Side-chain substitutions in a minibinder against an SDR family oxidoreductase

The target is an SDR family oxidoreductase from Actinomycetes.

Target sequence: MRIAVTTPTGNVGRHVVALLIRAGLRPLVLARDPGRLDPGVRREVDAVAVDQRDPEAVIAATAGVDALFWVDPRPRARTRSTTTRRPRRAW

Starting binder sequence: PEELEEYKEYMEKFEESIKKGEALLLPSPPSLGFKVITYKNLTKEEIKKIFEDLKNGKPVPIKASKEVAEIMLKIMEGLYEKMKKEENQ

This is the structural model for those sequences.
């Protein structure tokens, strides 16, 4: 079983990758800069330098996987410490 | 916290779907933090449409395999526990 994960260094993505490794899998991680991965994680995954905003690149890099765990590149809902201050939806 | 309740409710519905032998990809709550795309021999055009539909918020009727769905549930359970710990800090 091959599982791919995007944004592997983010809060959610790190958790997803860690759980997959503990489950005995070797995840395929898509990162803009694989060099930012912790060395311990890097030894337990396959990494590909991919801009996840480019769907053709993502599709090409994930050929043959069973599933892709898509983690948004910047989900910042939790950075406000749950007070009145929240990130703005600009549009 | 409404986000924890929303997340827990979605997780319970997903677990029931696995028991019935189906995992439905419903519009996930914002608190879930990830989406799962099952590739299962799709054409390049079908995969591009899935990405476009996800971007536009359209539902995509994709059933995950039981194996993938069980992994997704484990990830959801782990994220739920992390959210509970952070709320208590």
């Amino acid at each position: 079983m091959r599982i791919a994960v995007t944004t592997p260094t983010g809060n959610v993505g790190r958790h997803v990758v860690a759980l997959l490794i503990r489950a005995g899998l070797r995840p395929l991680v898509l990162a803009r800069d694989p060099g930012r991965l912790d060395p311990g994680v890097r030894r337990e995954v396959d990494a590909v330098a991919v801009d996840q905003r480019d769907p053709e690149a993502v599709i090409a890099a994930t050929a043959g996987v069973d599933a892709l765990f898509w983690v948004d590149p910047r989900p910042r809902a939790r950075t406000r410490s749950t007070t009145t201050r929240r990130p703005r939806r600009a549009w | 916290p409404e986000e924890l309740e929303e997340y827990k409710e979605y997780m319970e519905k997903f677990e029931e779907s696995i028991k019935k032998g189906e995992a439905l990809l419903l519009p996930s709550p914002p608190s879930l933090g990830f989406k799962v795309i099952t590739y299962k021999n799709l054409t390049k055009e079908e995969i591009k449409k899935i990405f476009e539909d996800l971007k536009n918020g359209k539902p995509v009727p994709i059933k995950a395999s039981k194996e993938v769905a069980e992994i997704m549930l484990k990830i959801m359970e782990g994220l739920y526990e992390k959210m509970k710990k952070e709320e208590n800090q």

All structures and changes in binding described here come from computation, not from experiment.

What happens when the starting binder, our first parent, takes Phe34Leu in its first strand?

Prediction: Predicted binding is essentially unchanged. Phenylalanine rests against the target's Phe69 and Val71, while leucine keeps Phe69 and trades Val71 for Val16. One hydrophobic contact seems to stand in for another, and the parent stays.

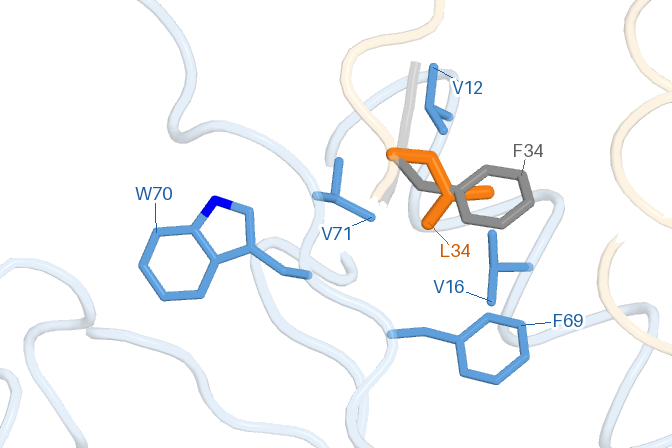
Phe34Leu near target Val16, Phe69 and Val71, with the old side chain gray, the new one orange and target residues blue. The close-ups each come from a single predicted structure, whose polar contacts are dashed; the text goes by what most predictions agree on, which may be fewer bonds.

How does the binder fare with Lys48Tyr in its second helix and Glu67Tyr, Val68Pro and Glu86Asp in its third?

Prediction: The combination is predicted to diminish binding. In the parent, Lys48 forms a salt bridge with target Glu56, and Glu67 and Val68 touch target Met1 and Ala67, respectively. The new design cannot be placed reliably on the target, so contacts offer no explanation. Proline may disturb the helix, but its effect is not isolated.

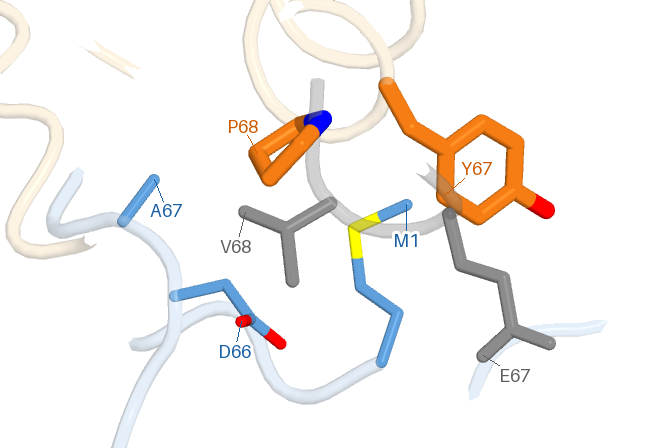
Val68Pro and Glu67Tyr beside target Met1, Asp66 and Ala67.

What does a larger side chain in the binder's third helix do, as in Ile71Trp?

Prediction: Predicted affinity stays about the same. Isoleucine touches target Met1, and tryptophan extends to Ala23 and Leu25 as well, while binder Met72 picks up target Ile3. The wider contact brings no evident benefit, and the substitution is not kept.

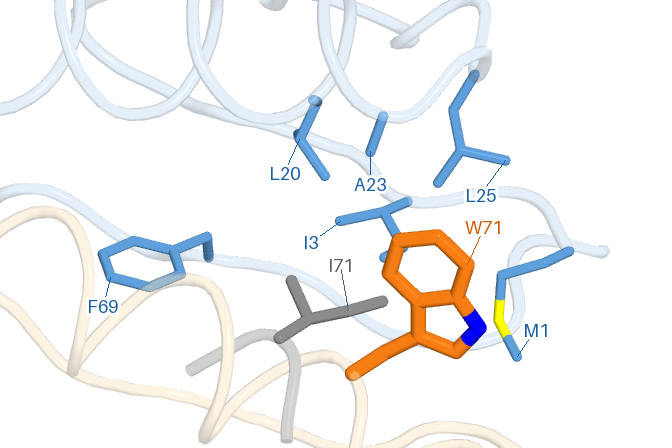
Ile71Trp among target residues including Met1, Ala23 and Leu25.

What if Phe34His puts a more polar ring on the binder's strand?

Prediction: Modelled binding holds roughly level, and the parent stays. Histidine meets target Phe69 and Val71 just as phenylalanine does. Together with the leucine result, this suggests a fairly tolerant position.

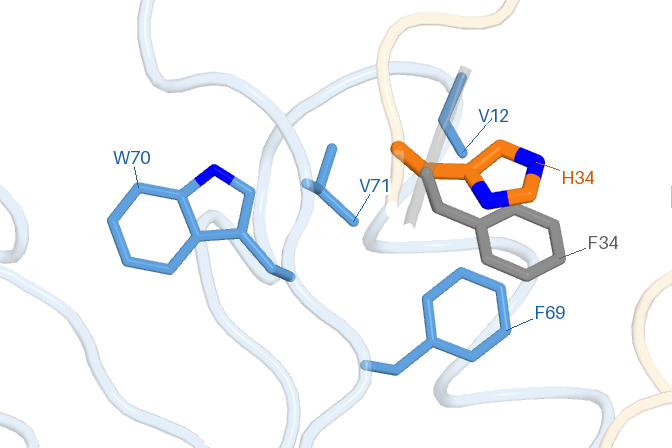
Phe34His with target Val12, Phe69, Trp70 and Val71.

What follows from combining Lys8Glu, Glu45Lys, Val68Leu and Leu79Tyr across the binder's helices?

Prediction: Little change in affinity is expected. Binder positions 8 and 45 have no stable contact with the target before or after their charges are reversed. Binder Leu68 adds target Met1 to the existing Ala67 contact, and Tyr79 keeps target Val12 and His15 while adding a backbone hydrogen bond to the latter. These effects may be small or may cancel, and none of the substitutions is carried forward.

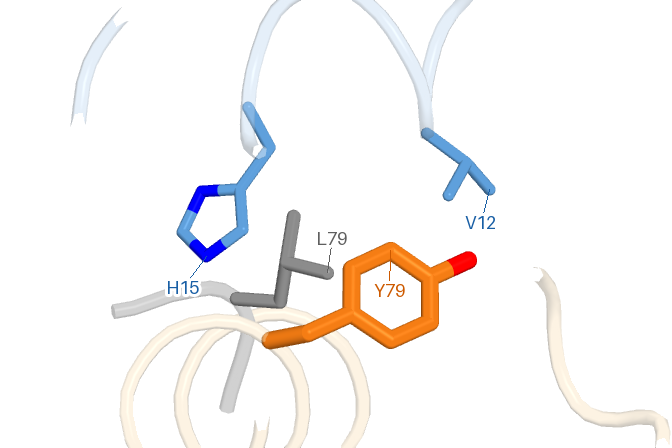
Leu79Tyr next to target Val12 and His15.

How about Phe51Leu, which shrinks a hydrophobic side chain in the binder's second helix?

Prediction: This substitution is predicted to boost binding. Phenylalanine contacts target Val58, Ile59, Leu68 and Trp70, and leucine exchanges Leu68 for Pro55. Along the same helix, Lys44 and Lys48 now reach target Ile59, and Glu52 reaches target Pro55. The smaller side chain may let the helix settle more snugly against the target. This design becomes the parent.

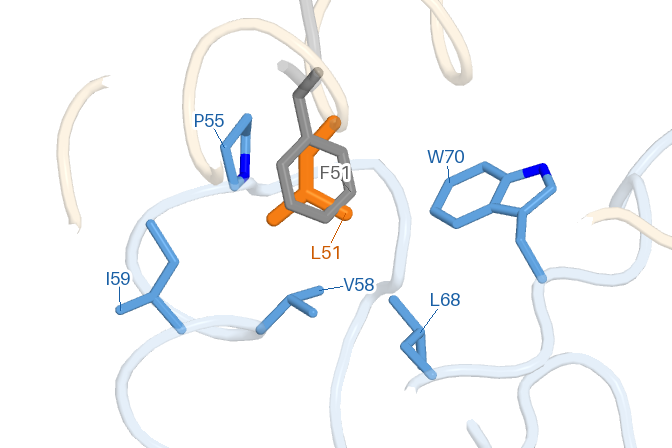
Phe51Leu amid target Pro55, Val58, Ile59, Leu68 and Trp70.

What happens when this parent receives Ile37Leu, Leu54Phe, Met72Leu and Lys82Ile together?

Prediction: Predicted binding is improved. On the strand, Leu37 retains the backbone hydrogen bond with target Leu68 and also lies against that residue. Phe54, in the second helix, meets target Trp70 as leucine did, now ring against ring. In the third helix, Leu72 firms up a marginal contact with target Phe69, and Ile82 adds target Leu19 to its His15 contact. Binder Gly33 also gains a backbone hydrogen bond with target Asp72. This comparison cannot apportion the credit, and all four substitutions pass into the new parent.

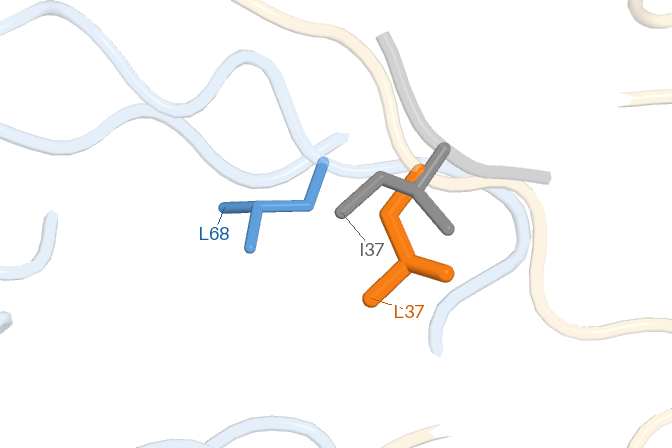
Ile37Leu alongside target Leu68.

What is the effect of removing a charge from the binder's second helix with Lys55Gln?

Prediction: Predicted affinity is lower, so Lys55 stays. Like lysine, glutamine touches target Arg53 and hydrogen-bonds to its backbone, and it even adds target Trp70. The local contacts thus do not explain the decline, though it may reflect packing lost nearby, between binder Lys48 and target Glu56 and between binder Glu52 and target Pro55.

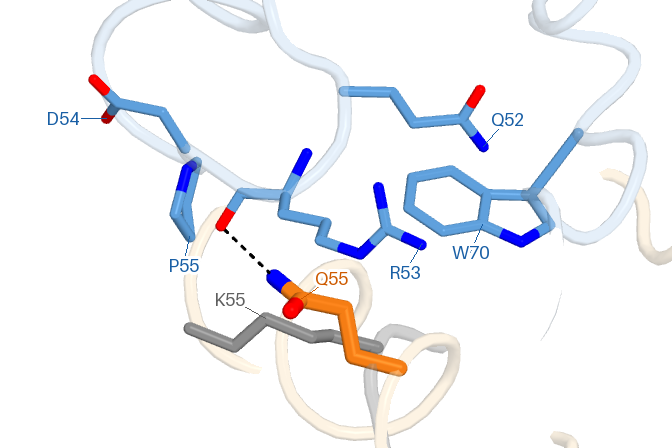
Lys55Gln near target residues including Arg53, Pro55 and Trp70.

In the loop after the binder's strand, what does Tyr39Met do?

Prediction: It is expected to reduce affinity. Tyrosine hydrogen-bonds to target Thr62 and nestles among Thr62, Val65, Ala67 and Leu68. Methionine preserves the backbone hydrogen bond with target Asp66 but loses Thr62 and Leu68, plausibly for want of the ring and its hydroxyl. A new salt bridge from binder Lys40 to target Asp66 apparently does not compensate, and tyrosine is retained.

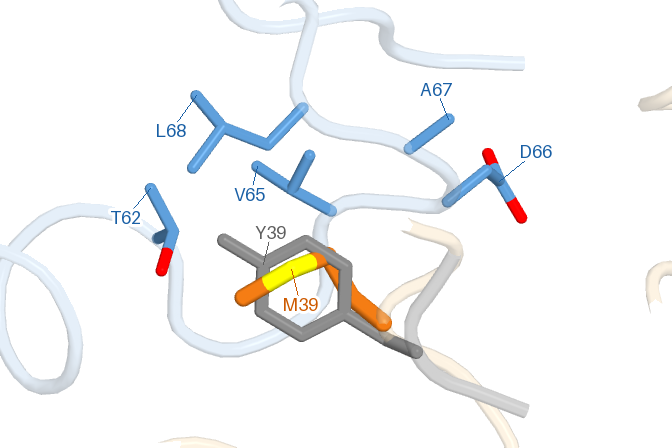
Tyr39Met with target Thr62, Val65, Asp66, Ala67 and Leu68.

What if the binder's strand takes Lys35Leu?

Prediction: Predicted binding is much weaker. The backbone hydrogen bond with target Trp70 survives, but uncharged leucine cannot replace lysine's salt bridge with target Asp72. Binder Leu51 also shifts from target Val58 and Ile59 to Trp70, suggesting that the charge pair helps position the wider interface. The parent keeps Lys35.

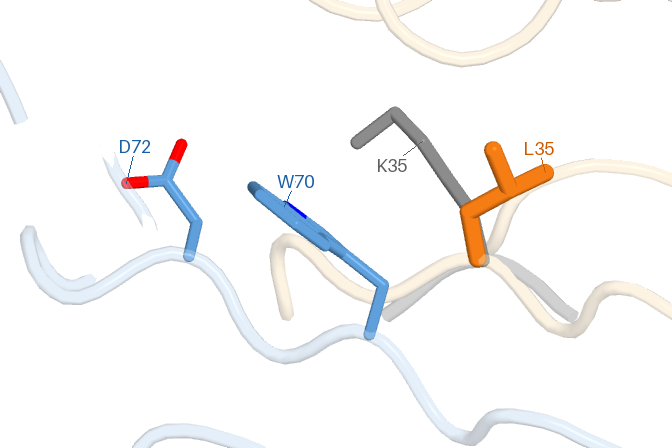
Lys35Leu beside target Trp70 and Asp72.

How does the binder's second helix respond to Phe54His?

Prediction: Predicted binding is reduced. Phenylalanine leans on target Trp70, whereas histidine finds no lasting partner, and the salt bridges from binder Lys35 to target Asp72 and from binder Lys44 to target Glu56 disappear. A smaller, more polar ring seems a poor match for the tryptophan surface, and it is not adopted.

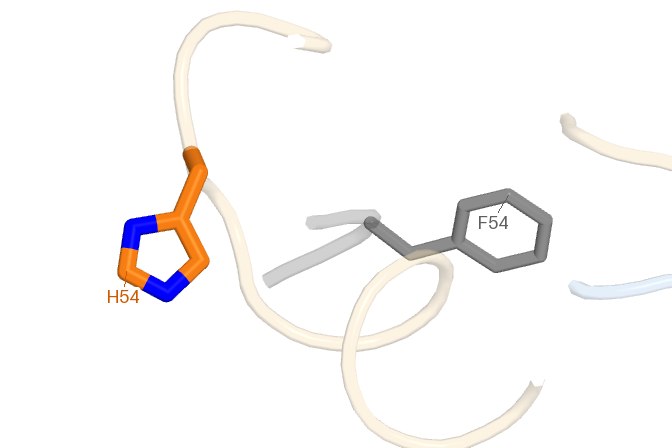
Phe54His, with the old binder laid onto the new pose and no target residue near enough to draw.

What about a branched hydrophobic side chain at the same position, Phe54Ile?

Prediction: Computed affinity is again lower than the parent's. Isoleucine still reaches target Trp70, but binder Lys55 no longer lies against target Arg53, and binder Leu72 moves from target Phe69 to Ala67. Hydrophobicity alone appears insufficient here, so shape probably matters.

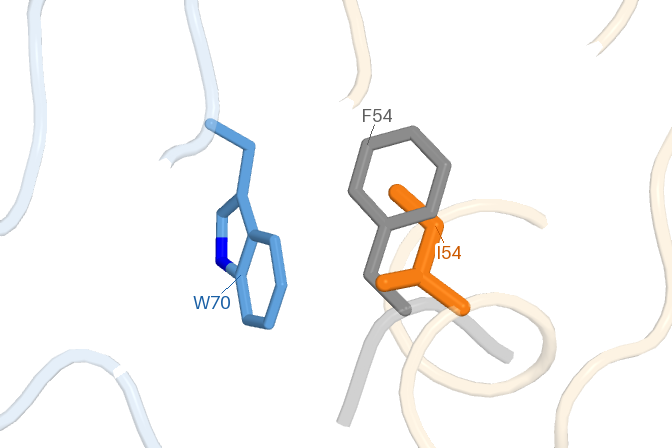
Phe54Ile next to target Trp70.

What results from Leu37Ile in the binder's strand, together with Leu51Asp, Glu67Asn and Val68Gln in its helices?

Prediction: The set is predicted to diminish binding sharply and is discarded. Ile37 and Gln68 keep their predecessors' contacts, and Asn67 loses only a faint one with target Met1. Asp51 retains target Ile59 but gives up Pro55 and Val58, and the hydrogen bond from binder Tyr39 to target Thr62 also goes. A charge on a hydrophobic patch is a likely cause, although it is not tested alone.

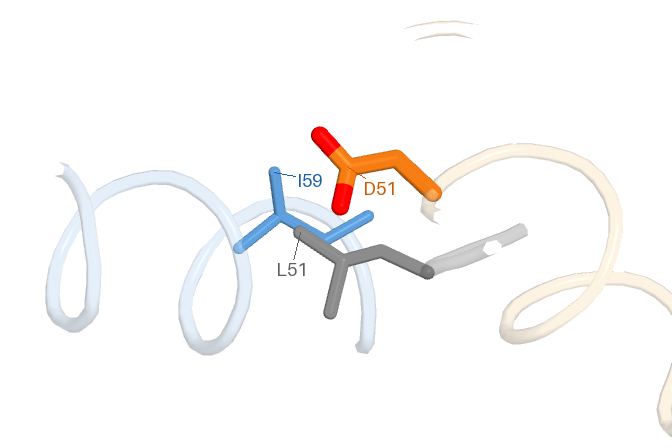
Leu51Asp near target Ile59, with the old binder overlaid on the new pose.

What does Val68Ser do on its own in the binder's third helix?

Prediction: Predicted binding is weaker, and valine stays. Valine sits against target Met1, while serine only grazes Met1 and Asp66. The small polar side chain probably supplies too little nonpolar surface, though contacts also shift elsewhere, with binder Phe34 losing target Val71.

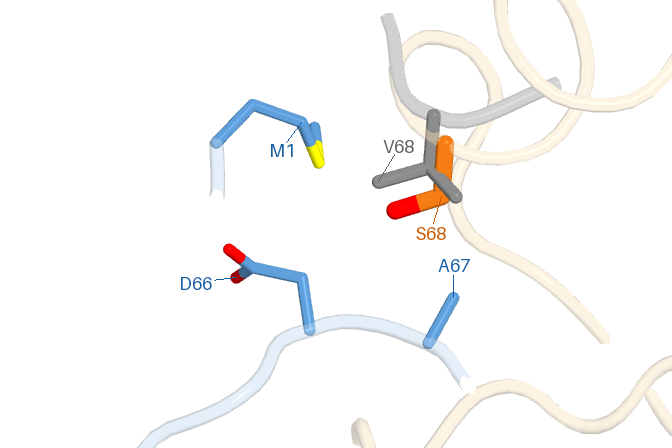
Val68Ser with target Met1, Asp66 and Ala67.

What happens if Phe54Leu restores the binder's original residue at that position?

Prediction: Predicted affinity is far lower. Both side chains touch target Trp70, so the contacts do not account for the size of the drop. Because this design undoes just one of the four substitutions adopted together, it does show that Phe54 matters in this parent. With histidine and isoleucine also falling short, the likely preference is for a nonpolar aromatic ring.

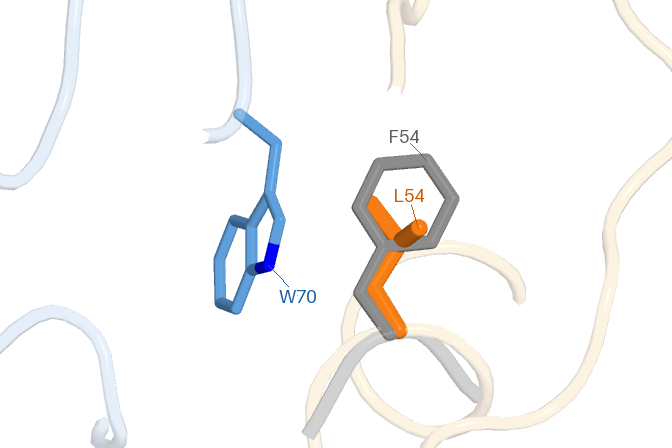
Phe54Leu beside target Trp70.

Back in the binder's third helix, how does Ile71Phe fare?

Prediction: It is expected to enhance affinity. Isoleucine reaches only target Met1, whereas phenylalanine spans Met1, Ile3, Leu20, Ala23 and Leu25, and neighbouring binder Leu72 gains target Ala67. The ring appears to fill a hydrophobic hollow. Bulkier tryptophan made little difference in an earlier parent, so fit may count for more than size. This design becomes the parent.

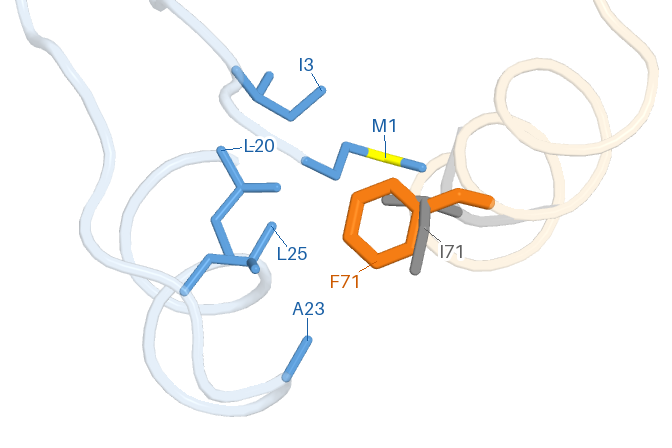
Ile71Phe among target Met1, Ile3, Leu20, Ala23 and Leu25.

Further along that helix, what comes of Leu79Gly?

Prediction: Predicted binding is greatly reduced. Leucine rests on target His15, while glycine, with no side chain, merely brushes target Leu19. Both the lost packing and glycine's tendency to loosen helices could contribute. Leu79 remains.

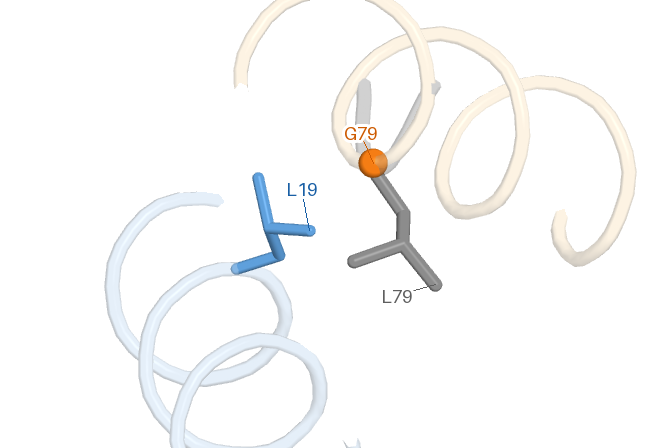
Leu79Gly near target Leu19, with the old binder superimposed on the new pose.

How does the binder do with Leu32Val in a loop and Lys44Arg, Glu52Gln and Leu72Lys in its helices?

Prediction: Modelled affinity is lower, and the parent stands. Arg44 keeps target Ile59 and adds a salt bridge with Glu56. However, Val32 loses a slight contact with target Val12, Gln52 only skims target Pro55, and Lys72 gives up target Ala67 and most of its contact with Phe69. The backbone hydrogen bond from binder Gly33 to target Asp72 goes too. These losses may outweigh the new charge pair, but no single substitution can be blamed.

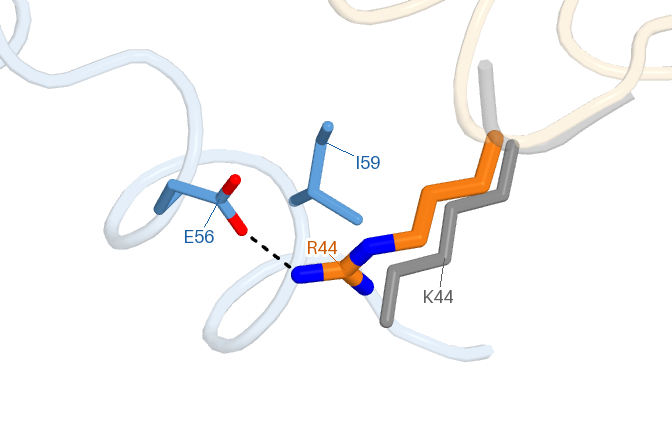
Lys44Arg with target Glu56 and Ile59.

What if Phe71Tyr adds a hydroxyl to that ring in the binder's third helix?

Prediction: Predicted binding is far weaker, so phenylalanine is kept. Tyrosine holds on to target Met1, Ile3 and Leu25 but loses Leu20 and Ala23. The hydroxyl may be costly to bury among nonpolar side chains, or it may push the ring out of place.

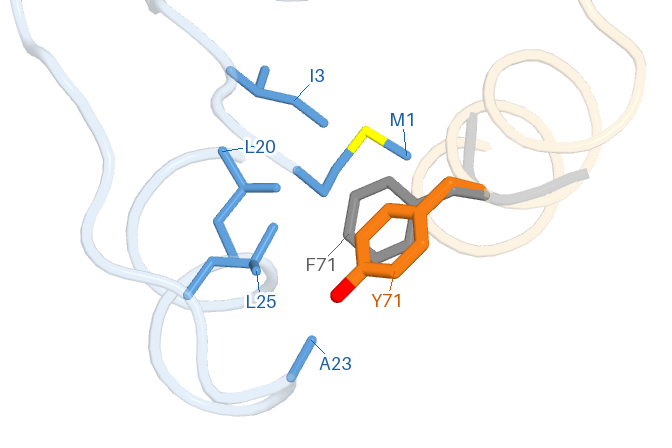
Phe71Tyr amid target Met1, Ile3, Leu20, Ala23 and Leu25.

The best design overall carries Ile37Leu, Phe51Leu, Leu54Phe, Ile71Phe, Met72Leu and Lys82Ile. Its predicted binding is much stronger than that of the starting binder, and its interface is modelled with confidence.

Final binder sequence: PEELEEYKEYMEKFEESIKKGEALLLPSPPSLGFKVLTYKNLTKEEIKKILEDFKNGKPVPIKASKEVAEFLLKIMEGLYEIMKKEENQ

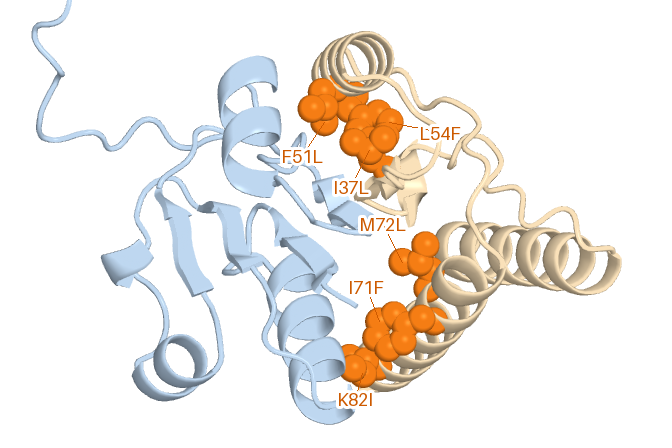
The whole final complex, with the target pale blue, the binder pale orange and side chains that differ from the start as orange spheres.

What, then, does this target want from a binder? The predictions favor a strand and flanking loops whose backbone at positions 33, 35, 37 and 39 pairs with target Asp72, Trp70, Leu68 and Asp66, respectively. Along this stretch they favor lysine at 35 for its salt bridge with target Asp72, and tyrosine at 39 for its packing and its hydrogen bond to target Thr62. Binder position 34 accepts phenylalanine, leucine or histidine, at least in the starting design.

In the binder's second helix, the predictions favor leucine over phenylalanine at 51 against target Pro55, Val58 and Ile59, phenylalanine at 54 against target Trp70, and lysine at 55 beside target Arg53. In the third helix they favor phenylalanine at 71 for the hydrophobic patch around target Leu20 and Ala23, with nonpolar side chains such as valine at 68 and leucine at 79 covering target Met1 and His15. Binder Leu37, Leu72 and Ile82 suit their surroundings, though their individual worth is unresolved.

The predictions disfavor removing the charge at binder position 35 or 55, replacing Tyr39 with methionine, exchanging Phe54 for an aliphatic or more polar residue, adding a hydroxyl to Phe71, and cutting back the side chain at 68 or 79. Less certainly, since each was tried only in combination, they also argue against proline at 68 and charged residues at 51 or 72.